Side-chain preferences of a minibinder against a Leptospira tetratricopeptide repeat protein

A loop phenylalanine is the most distinctive residue of this site on a tetratricopeptide repeat protein from Leptospira, offering an aromatic surface among charged and polar neighbors. Here an 87-residue helical minibinder is varied against the site, each design being made from the current lead and compared with it. All structures are predicted, and every judgment about binding is calculated from their interfaces rather than measured.

Target sequence: MRDMKVDGKKALEVLDKANNAKANGLDETALSLYSEYLSMVDPSFTQRVWLSMAEIFLKSNRLQEALVHTSKALEVMKDYLPALELKKEILKLMGLQNEAKEIETLTKRLDQEEQAKWDDPNHYYHYK

Starting binder sequence: SRKERLAYEIADRLLRRPGIDRAVAAELVRRYSGEEPGPLADAVGSMSREAVEEMLREVARAILDNSDEFDEGMSDDEIVERAIARA

Backbone model:
Amino acid sequence: MRDMKVDGKKALEVLDKANNAKANGLDETALSLYSEYLSMVDPSFTQRVWLSMAEIFLKSNRLQEALVHTSKALEVMKDYLPALELKKEILKLMGLQNEAKEIETLTKRLDQEEQAKWDDPNHYYHYK
Amino acid sequence: SRKERLAYEIADRLLRRPGIDRAVAAELVRRYSGEEPGPLADAVGSMSREAVEEMLREVARAILDNSDEFDEGMSDDEIVERAIARA
């Protein structure tokens, strides 16, 4: 992690440009801009960026790189469902069936825990 | 208070949106705080996780305060759903 931030406004401008580049199919430009953004900001709330990079790598059939970036998204937010689903897909494409099943089991457990939270009539008191 | 508990839940739901990022968070704060875009963008772009969480709780409080429809007769889940839809 970097020891200082240069400019939060510039960081968000870089992110916007990266998102636009990805939307326009300019994949290598998007990857470069996402990497620049990640170098500028606190690692928090970067899960969507890691996922966006992973999607670009998957589109290009760069499965190991897609897996690494998807795993980084999950390091930021362990129950980020889009990343869990993408990781399962990547693992299946790589022939890693046991690891894909582990992700499927984890995803089901996290979903059950979230449902149990909402079924608890006292769940709002946990945020005091 | 009920509003504070709901604010925590609403903020948590906003943070867990599949499309959430610092740019989306900054726009939510701008909409409900009236802060100038430049200083806000600079702040949000460099904030820690905890700071962004607190700012989104402020957004949640503002949503709850700005709606004539949120009353004691609505269930907590209905209030949260409506607040999320407005955000």

The phenylalanine is target Phe45, which initially meets binder Leu15, Arg49 and Val52. The binder's first helix runs along target Lys117, Trp118, Tyr124 and Tyr127, and the loop that follows reaches target Arg48 and Tyr80.

The first design, A23D, is predicted to weaken binding. Ala23, in the binder's second helix, only grazes target Leu12 and Leu15, and with aspartate there no reliable complex emerges. A carboxylate is probably costly to bury beside these leucines. The starting sequence remains the current lead.

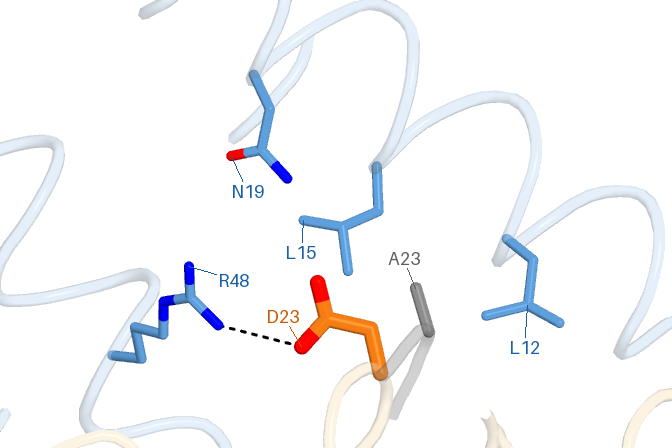
A23D is shown near target Leu12, Leu15, Asn19 and Arg48, with the old side chain gray, the new one orange and target residues blue. Each close-up shows one of several predicted models, with close polar atoms joined by dashes; some don't hold up in repeat predictions, and the text doesn't count them.

Combining E9W and L15I, both in the first helix, is predicted to strengthen binding greatly. Binder Glu9 rests against target Trp118 and Tyr124, whereas tryptophan keeps just the Trp118 contact; isoleucine, like leucine, lies against target Phe45. Elsewhere, binder Arg16 reaches target Glu114 and binder Glu53 meets Phe45, while binder Asp42 loses both a hydrogen bond to target Gly8 and a close approach to the like-charged Asp7. Aromatic packing on Trp118 or a better fit at Phe45 could explain the gain, but the contributions cannot be separated. Both mutations are carried forward.

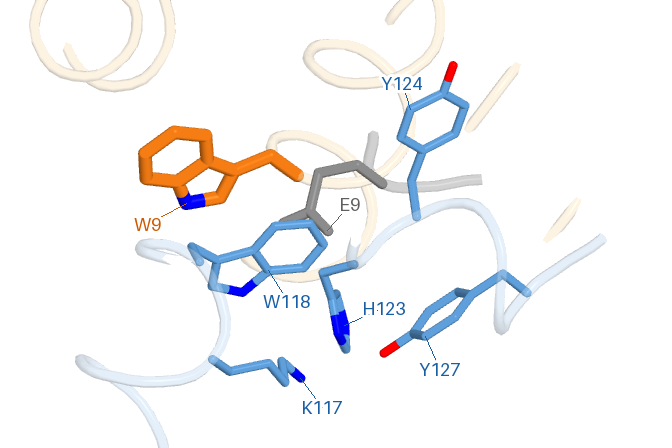
E9W is shown with target Lys117, Trp118, Tyr124 and Tyr127.

With I20K, predicted affinity is much lower. Ile20, in the binder loop, makes only marginal contact with target Gln47 and Arg48, yet the lysine variant cannot be placed with confidence. A positive charge near Arg48, or the loss of hydrophobic support for the loop, may be responsible.

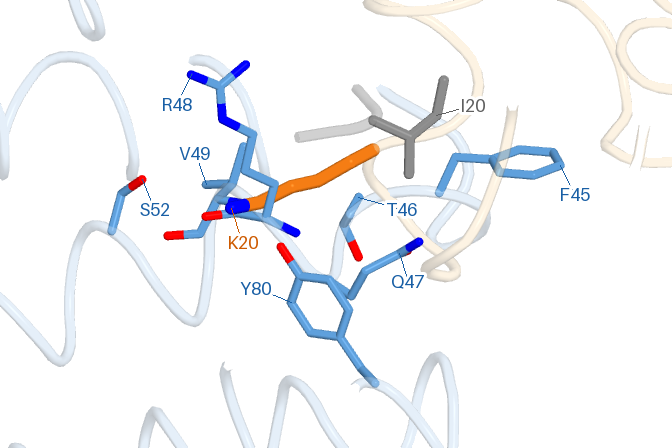
I20K is laid onto the earlier pose, near target Phe45, Gln47, Arg48 and Tyr80.

The pair D12E and P18F is computed to be strongly unfavorable. Glutamate preserves the salt bridge from binder Asp12 to target Lys117, but not its hydrogen bond to Trp118. In the binder loop, Pro18 sits against target Pro82 and hydrogen bonds through its backbone to Tyr80, whereas phenylalanine finds no lasting partner. The backbone bond from neighboring Gly19 to target Arg48 also disappears, suggesting a change in loop shape.

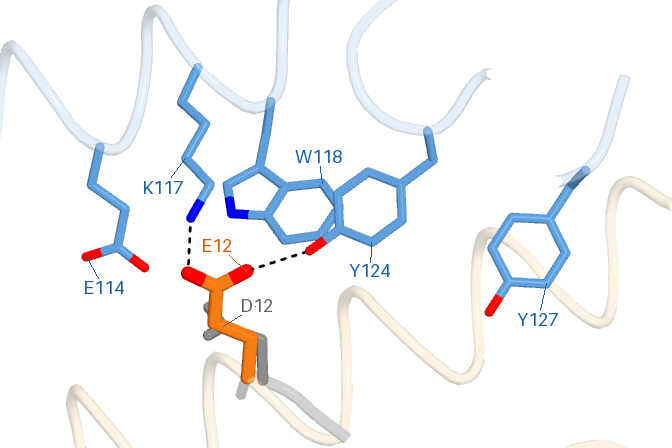
D12E is shown with target Glu114, Lys117 and Trp118.

Predicted binding is essentially unchanged by D42E, in the third helix. Either acid lies against target Lys9, so the extra methylene appears to matter little. The current lead keeps aspartate.

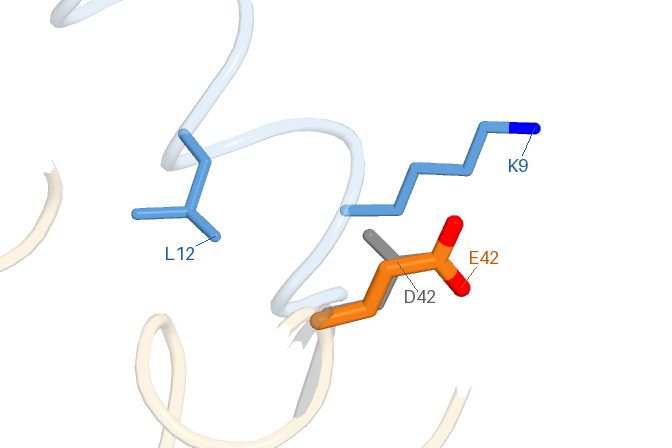
D42E is shown beside target Lys9 and Leu12.

The loop mutation D21A has a large negative predicted effect. Binder Asp21 forms a salt bridge with target Arg48, hydrogen bonds to Asn19 and touches target Leu15. Alanine can supply neither polar interaction, which plausibly explains why the variant has no well-defined binding mode.

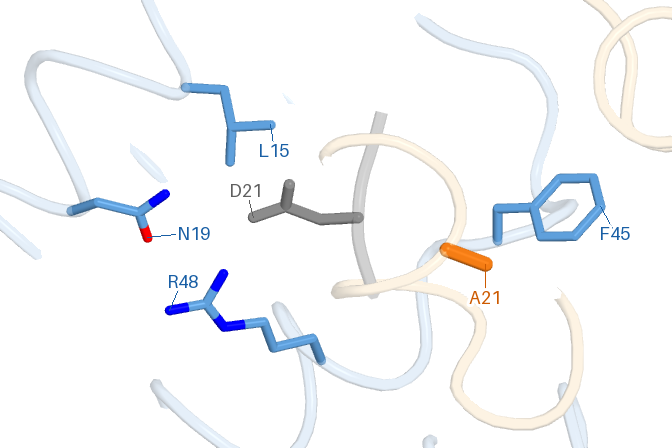
D21A is laid onto the earlier pose, with target Leu15, Asn19 and Arg48.

For A23L, predicted binding is improved. In the current lead, binder Ala23 contacts only target Leu15, while leucine extends across target Leu12, Leu15 and Asp16. Binder Ile20 also comes to rest on target Phe45. A larger nonpolar side chain seems to cover the leucine patch more fully, consistent with the poorer result for aspartate at the same position. This design becomes the current lead.

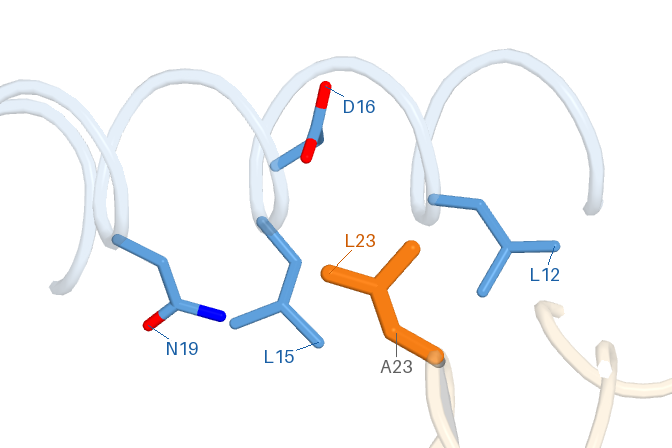
A23L is shown with target Leu12, Leu15, Asp16 and Asn19.

Introducing D12M and R16I into the first helix sharply reduces predicted binding. Binder Asp12 bonds to target Lys117 and Trp118, while binder Arg16 lies against target Met77 and forms salt bridges with Asp79 and Glu114. The nonpolar replacements yield no dependable complex. This charged stretch probably needs complementary charges, although either mutation could dominate the loss.

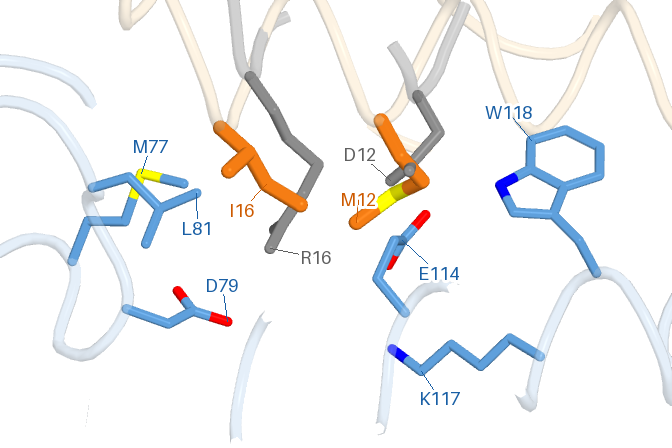
D12M and R16I are shown with target Met77, Asp79, Glu114, Lys117 and Trp118.

I15E is predicted to weaken binding greatly. Binder Ile15 contacts target Phe45, and glutamate retains that contact while adding target Met77. Contact alone therefore does not explain the result; a likely cause is the cost of stripping water from a carboxylate between nonpolar side chains.

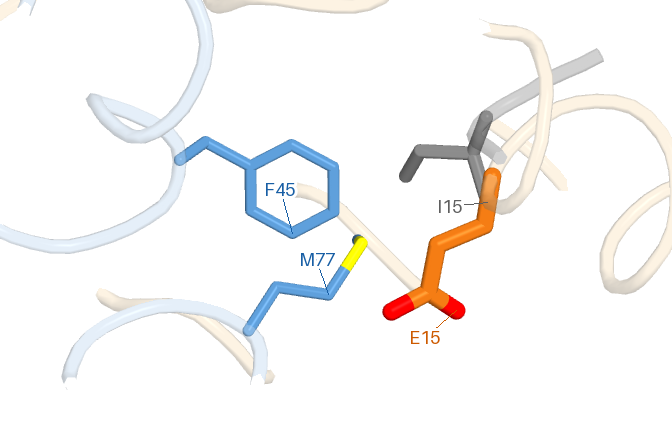
I15E is shown beside target Phe45 and Met77.

The design carrying G19Y and R22Y has much lower predicted affinity. In the binder loop, Gly19 makes a backbone hydrogen bond to target Arg48. Binder Arg22, in the second helix, lies against target Val41 and Phe45 and hydrogen bonds to the target's Tyr37 and the backbone of its Asp42 and Phe45. With both tyrosines present, the binder's placement is uncertain. Tyrosine can reproduce neither glycine's backbone freedom nor arginine's array of donors, so either change may be at fault.

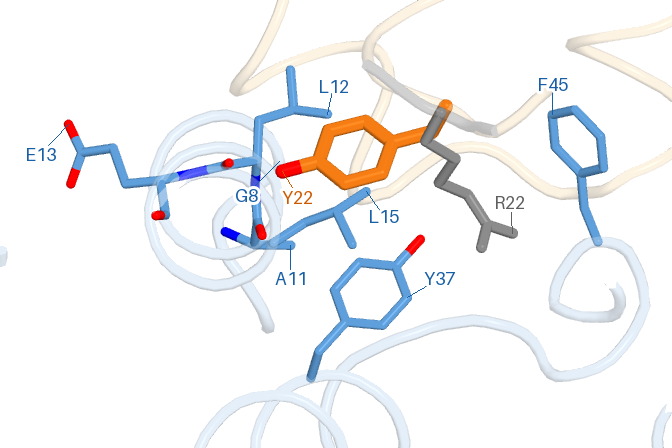
R22Y is laid onto the earlier pose, near target Leu12, Leu15, Tyr37 and Phe45.

Together, R5I and V52F are computed to be unfavorable. In the first helix, isoleucine extends the contact of Arg5 with target Tyr124 to include Tyr125 and Tyr127. In the fourth, phenylalanine meets target Phe45 as valine does. Other first-helix contacts appear, but binder Asp12, Ile20 and Asp42 lose their packing against target Trp118, Phe45 and Lys9, respectively. The new contacts may come at the expense of the existing fit, and neither mutation is kept.

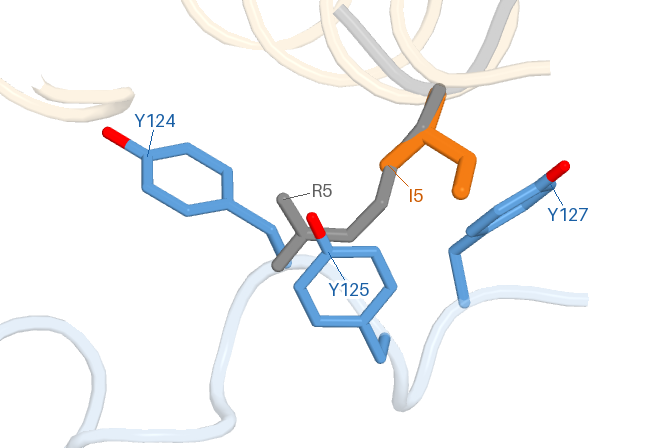
R5I is shown near target Tyr124, Tyr125 and Tyr127, with the old binder laid onto the new pose.

On its own, D12E leaves predicted binding about the same, and the current lead retains Asp12. Glutamate keeps the salt bridge to target Lys117 and the packing against Trp118. It gives up the hydrogen bond to Trp118 but also avoids the like charge of target Glu114, changes that may offset each other. This points to P18F as the likelier cause of the earlier paired loss, although the background now includes A23L.

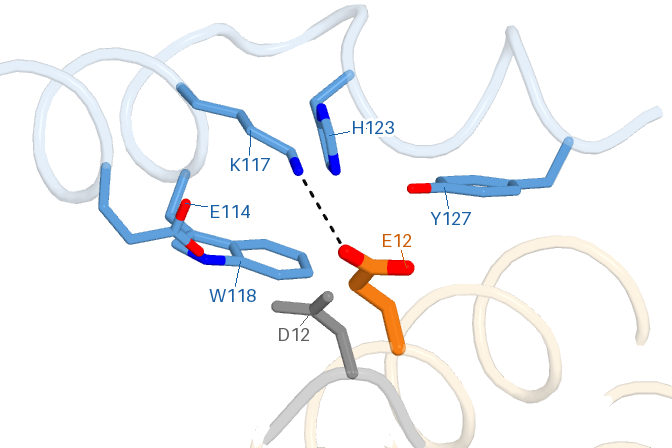
D12E is shown among target Glu114, Lys117, Trp118, His123 and Tyr127.

The predicted effect of R16L with D21F is strongly negative. Binder Arg16 pairs with target Asp79 and Glu114, and binder Asp21 with target Arg48. Hydrophobic replacements cannot form these salt bridges, and no convincing complex is obtained. The result agrees with that for D21A, but does not establish how much Arg16 matters alone.

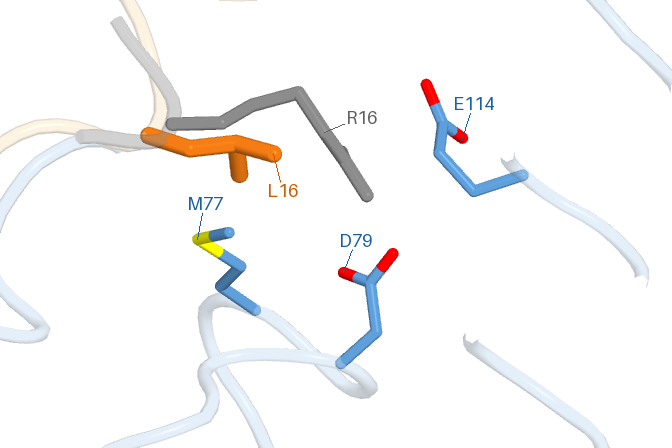
R16L is laid onto the earlier pose, with target Met77, Asp79 and Glu114.

I20L is computed to be roughly neutral and is not carried forward. Both isomers rest on target Phe45; meanwhile binder Arg49 gains contact with that ring and binder Arg16 loses contact with target Met77. Taken with I20K, this suggests that nonpolar character matters more here than exact branching.

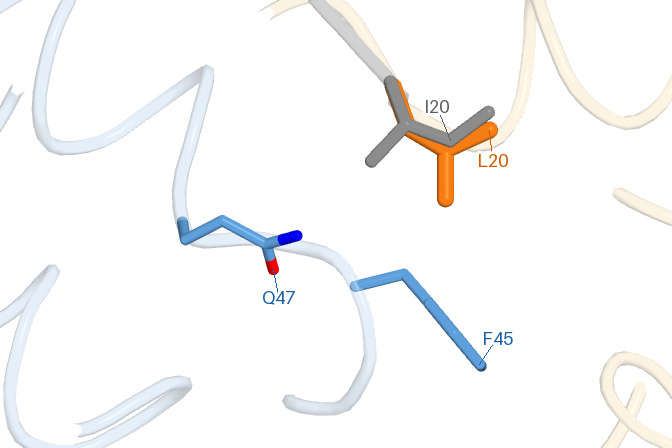
I20L is shown beside target Phe45 and Gln47.

When R5W and L23I are combined, predicted binding is greatly reduced. Binder Arg5 lies against target Tyr124, and binder Leu23 spans target Leu12, Leu15 and Asp16, but the variant has no trustworthy pose for comparison. Tryptophan may be too bulky, or beta-branched isoleucine may suit the helix and the leucine patch poorly. The design does not distinguish these possibilities.

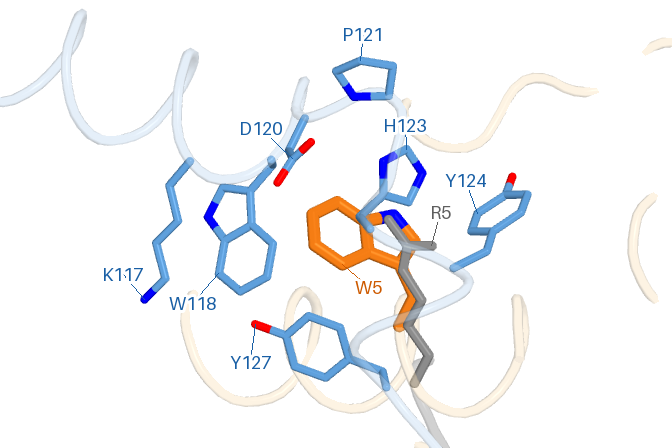
R5W is shown with target Trp118, Pro121, Tyr124 and Tyr127.

Pairing D42Y with R49V is computed to be highly unfavorable. Binder Asp42 lies beside target Lys9, while Arg49, in the binder's fourth helix, rests on target Ser44 and makes a backbone hydrogen bond to it. The double mutant settles into no clear orientation. Removing an acid near Lys9 and shortening the side chain that reaches Ser44 are both plausible causes.

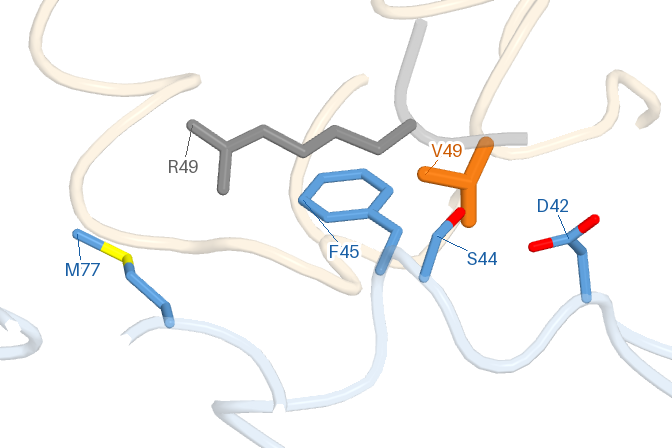
R49V is laid onto the earlier pose, near target Asp42, Ser44, Phe45 and Met77.

With W9Y, predicted affinity is little changed, and the current lead keeps tryptophan. Binder Trp9 lies against target Trp118, whereas tyrosine meets target Tyr127. Binder Arg13 gains packing against Trp118 as binder Asp12 loses it. This aromatic region of the target seems able to accommodate either ring, through different partners.

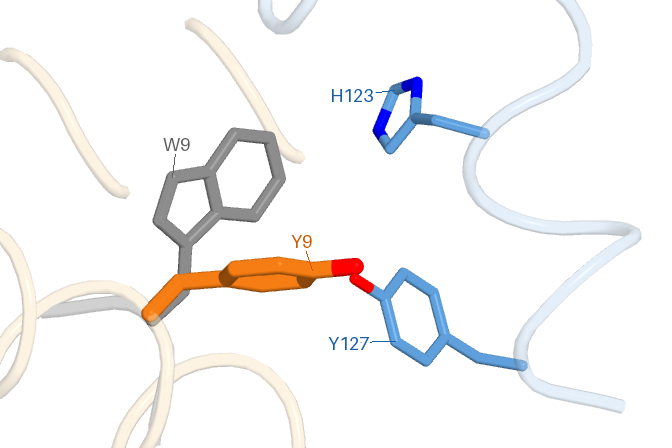
W9Y is shown near target His123 and Tyr127, with the old binder laid onto the new pose.

At the binder's amino terminus, S1M gives much lower predicted affinity. Ser1 makes a backbone hydrogen bond to target Tyr124, and the methionine variant does not dock reliably. Because methionine offers the same backbone groups, the contacts do not explain so large a loss.

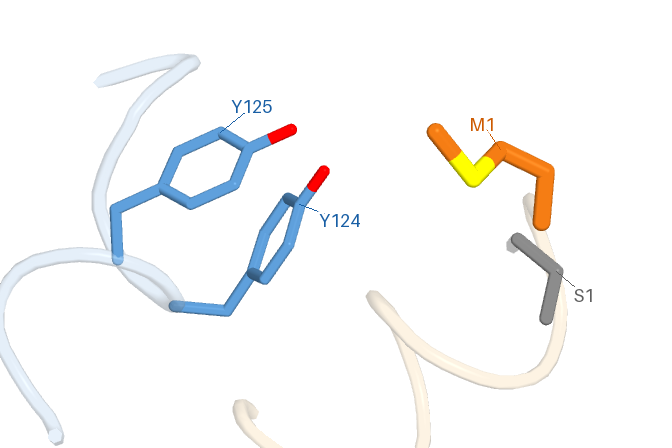
S1M is shown beside target Tyr124 and Tyr125.

R49M is predicted to weaken binding greatly. Binder Arg49 packs against target Ser44 and forms a backbone hydrogen bond with it, whereas methionine lies on target Phe45 instead. The binder shifts, bringing its Tyr8 against target Trp118 and taking its Asp42 away from target Lys9. Arginine may therefore help to set the binder's position, a role that a nonpolar contact with Phe45 does not appear to replace.

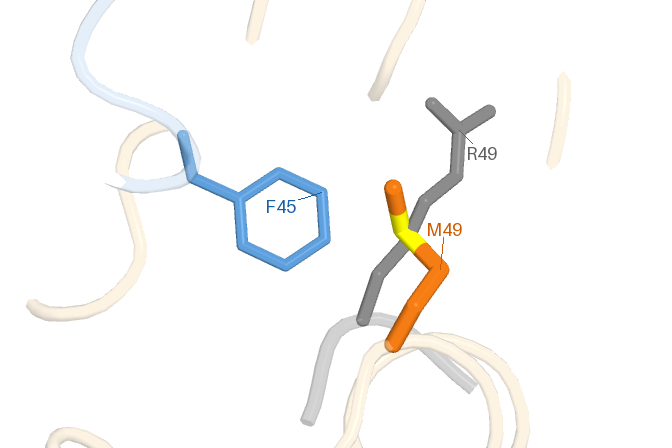
R49M is shown beside target Phe45, with the old binder laid onto the new pose.

The best design overall carries E9W, L15I and A23L. Its interface is modelled with confidence, and its predicted binding is far stronger than that of the starting binder.

Final binder sequence: SRKERLAYWIADRLIRRPGIDRLVAAELVRRYSGEEPGPLADAVGSMSREAVEEMLREVARAILDNSDEFDEGMSDDEIVERAIARA

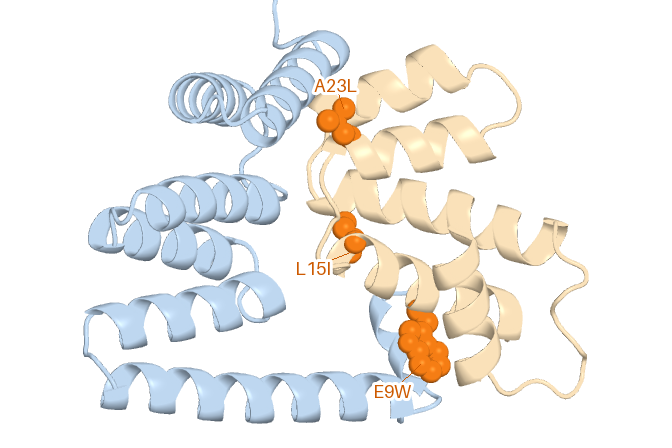
The final complex is shown with the target pale blue, the binder pale orange and the side chains introduced by E9W, L15I and A23L as orange spheres.

The predictions favor a binder that covers the target's nonpolar patches while matching the charges between them. Around target Phe45, this means aliphatic side chains: isoleucine at binder position 15, isoleucine or leucine at 20, and the retained valine at 52. Leucine at position 23, across target Leu12 and Leu15, is the only improvement traced to a single mutation. At position 9, tryptophan and tyrosine serve about equally against target Trp118 and Tyr127, respectively.

Among the polar positions, single mutations support binder Asp21 opposite target Arg48 and binder Arg49 beside target Ser44, and position 12 accepts either acid facing target Lys117. Paired mutations suggest, less directly, keeping binder Arg16 for target Asp79 and Glu114, binder Arg22 for its hydrogen bonds, and Pro18 and Gly19 for the shape of the binder loop. The predictions disfavor the charged replacements tried at positions 15, 20 and 23, the exchange of salt bridges for hydrophobic side chains, bulky aromatics in the loop and, for unclear reasons, methionine at position 1.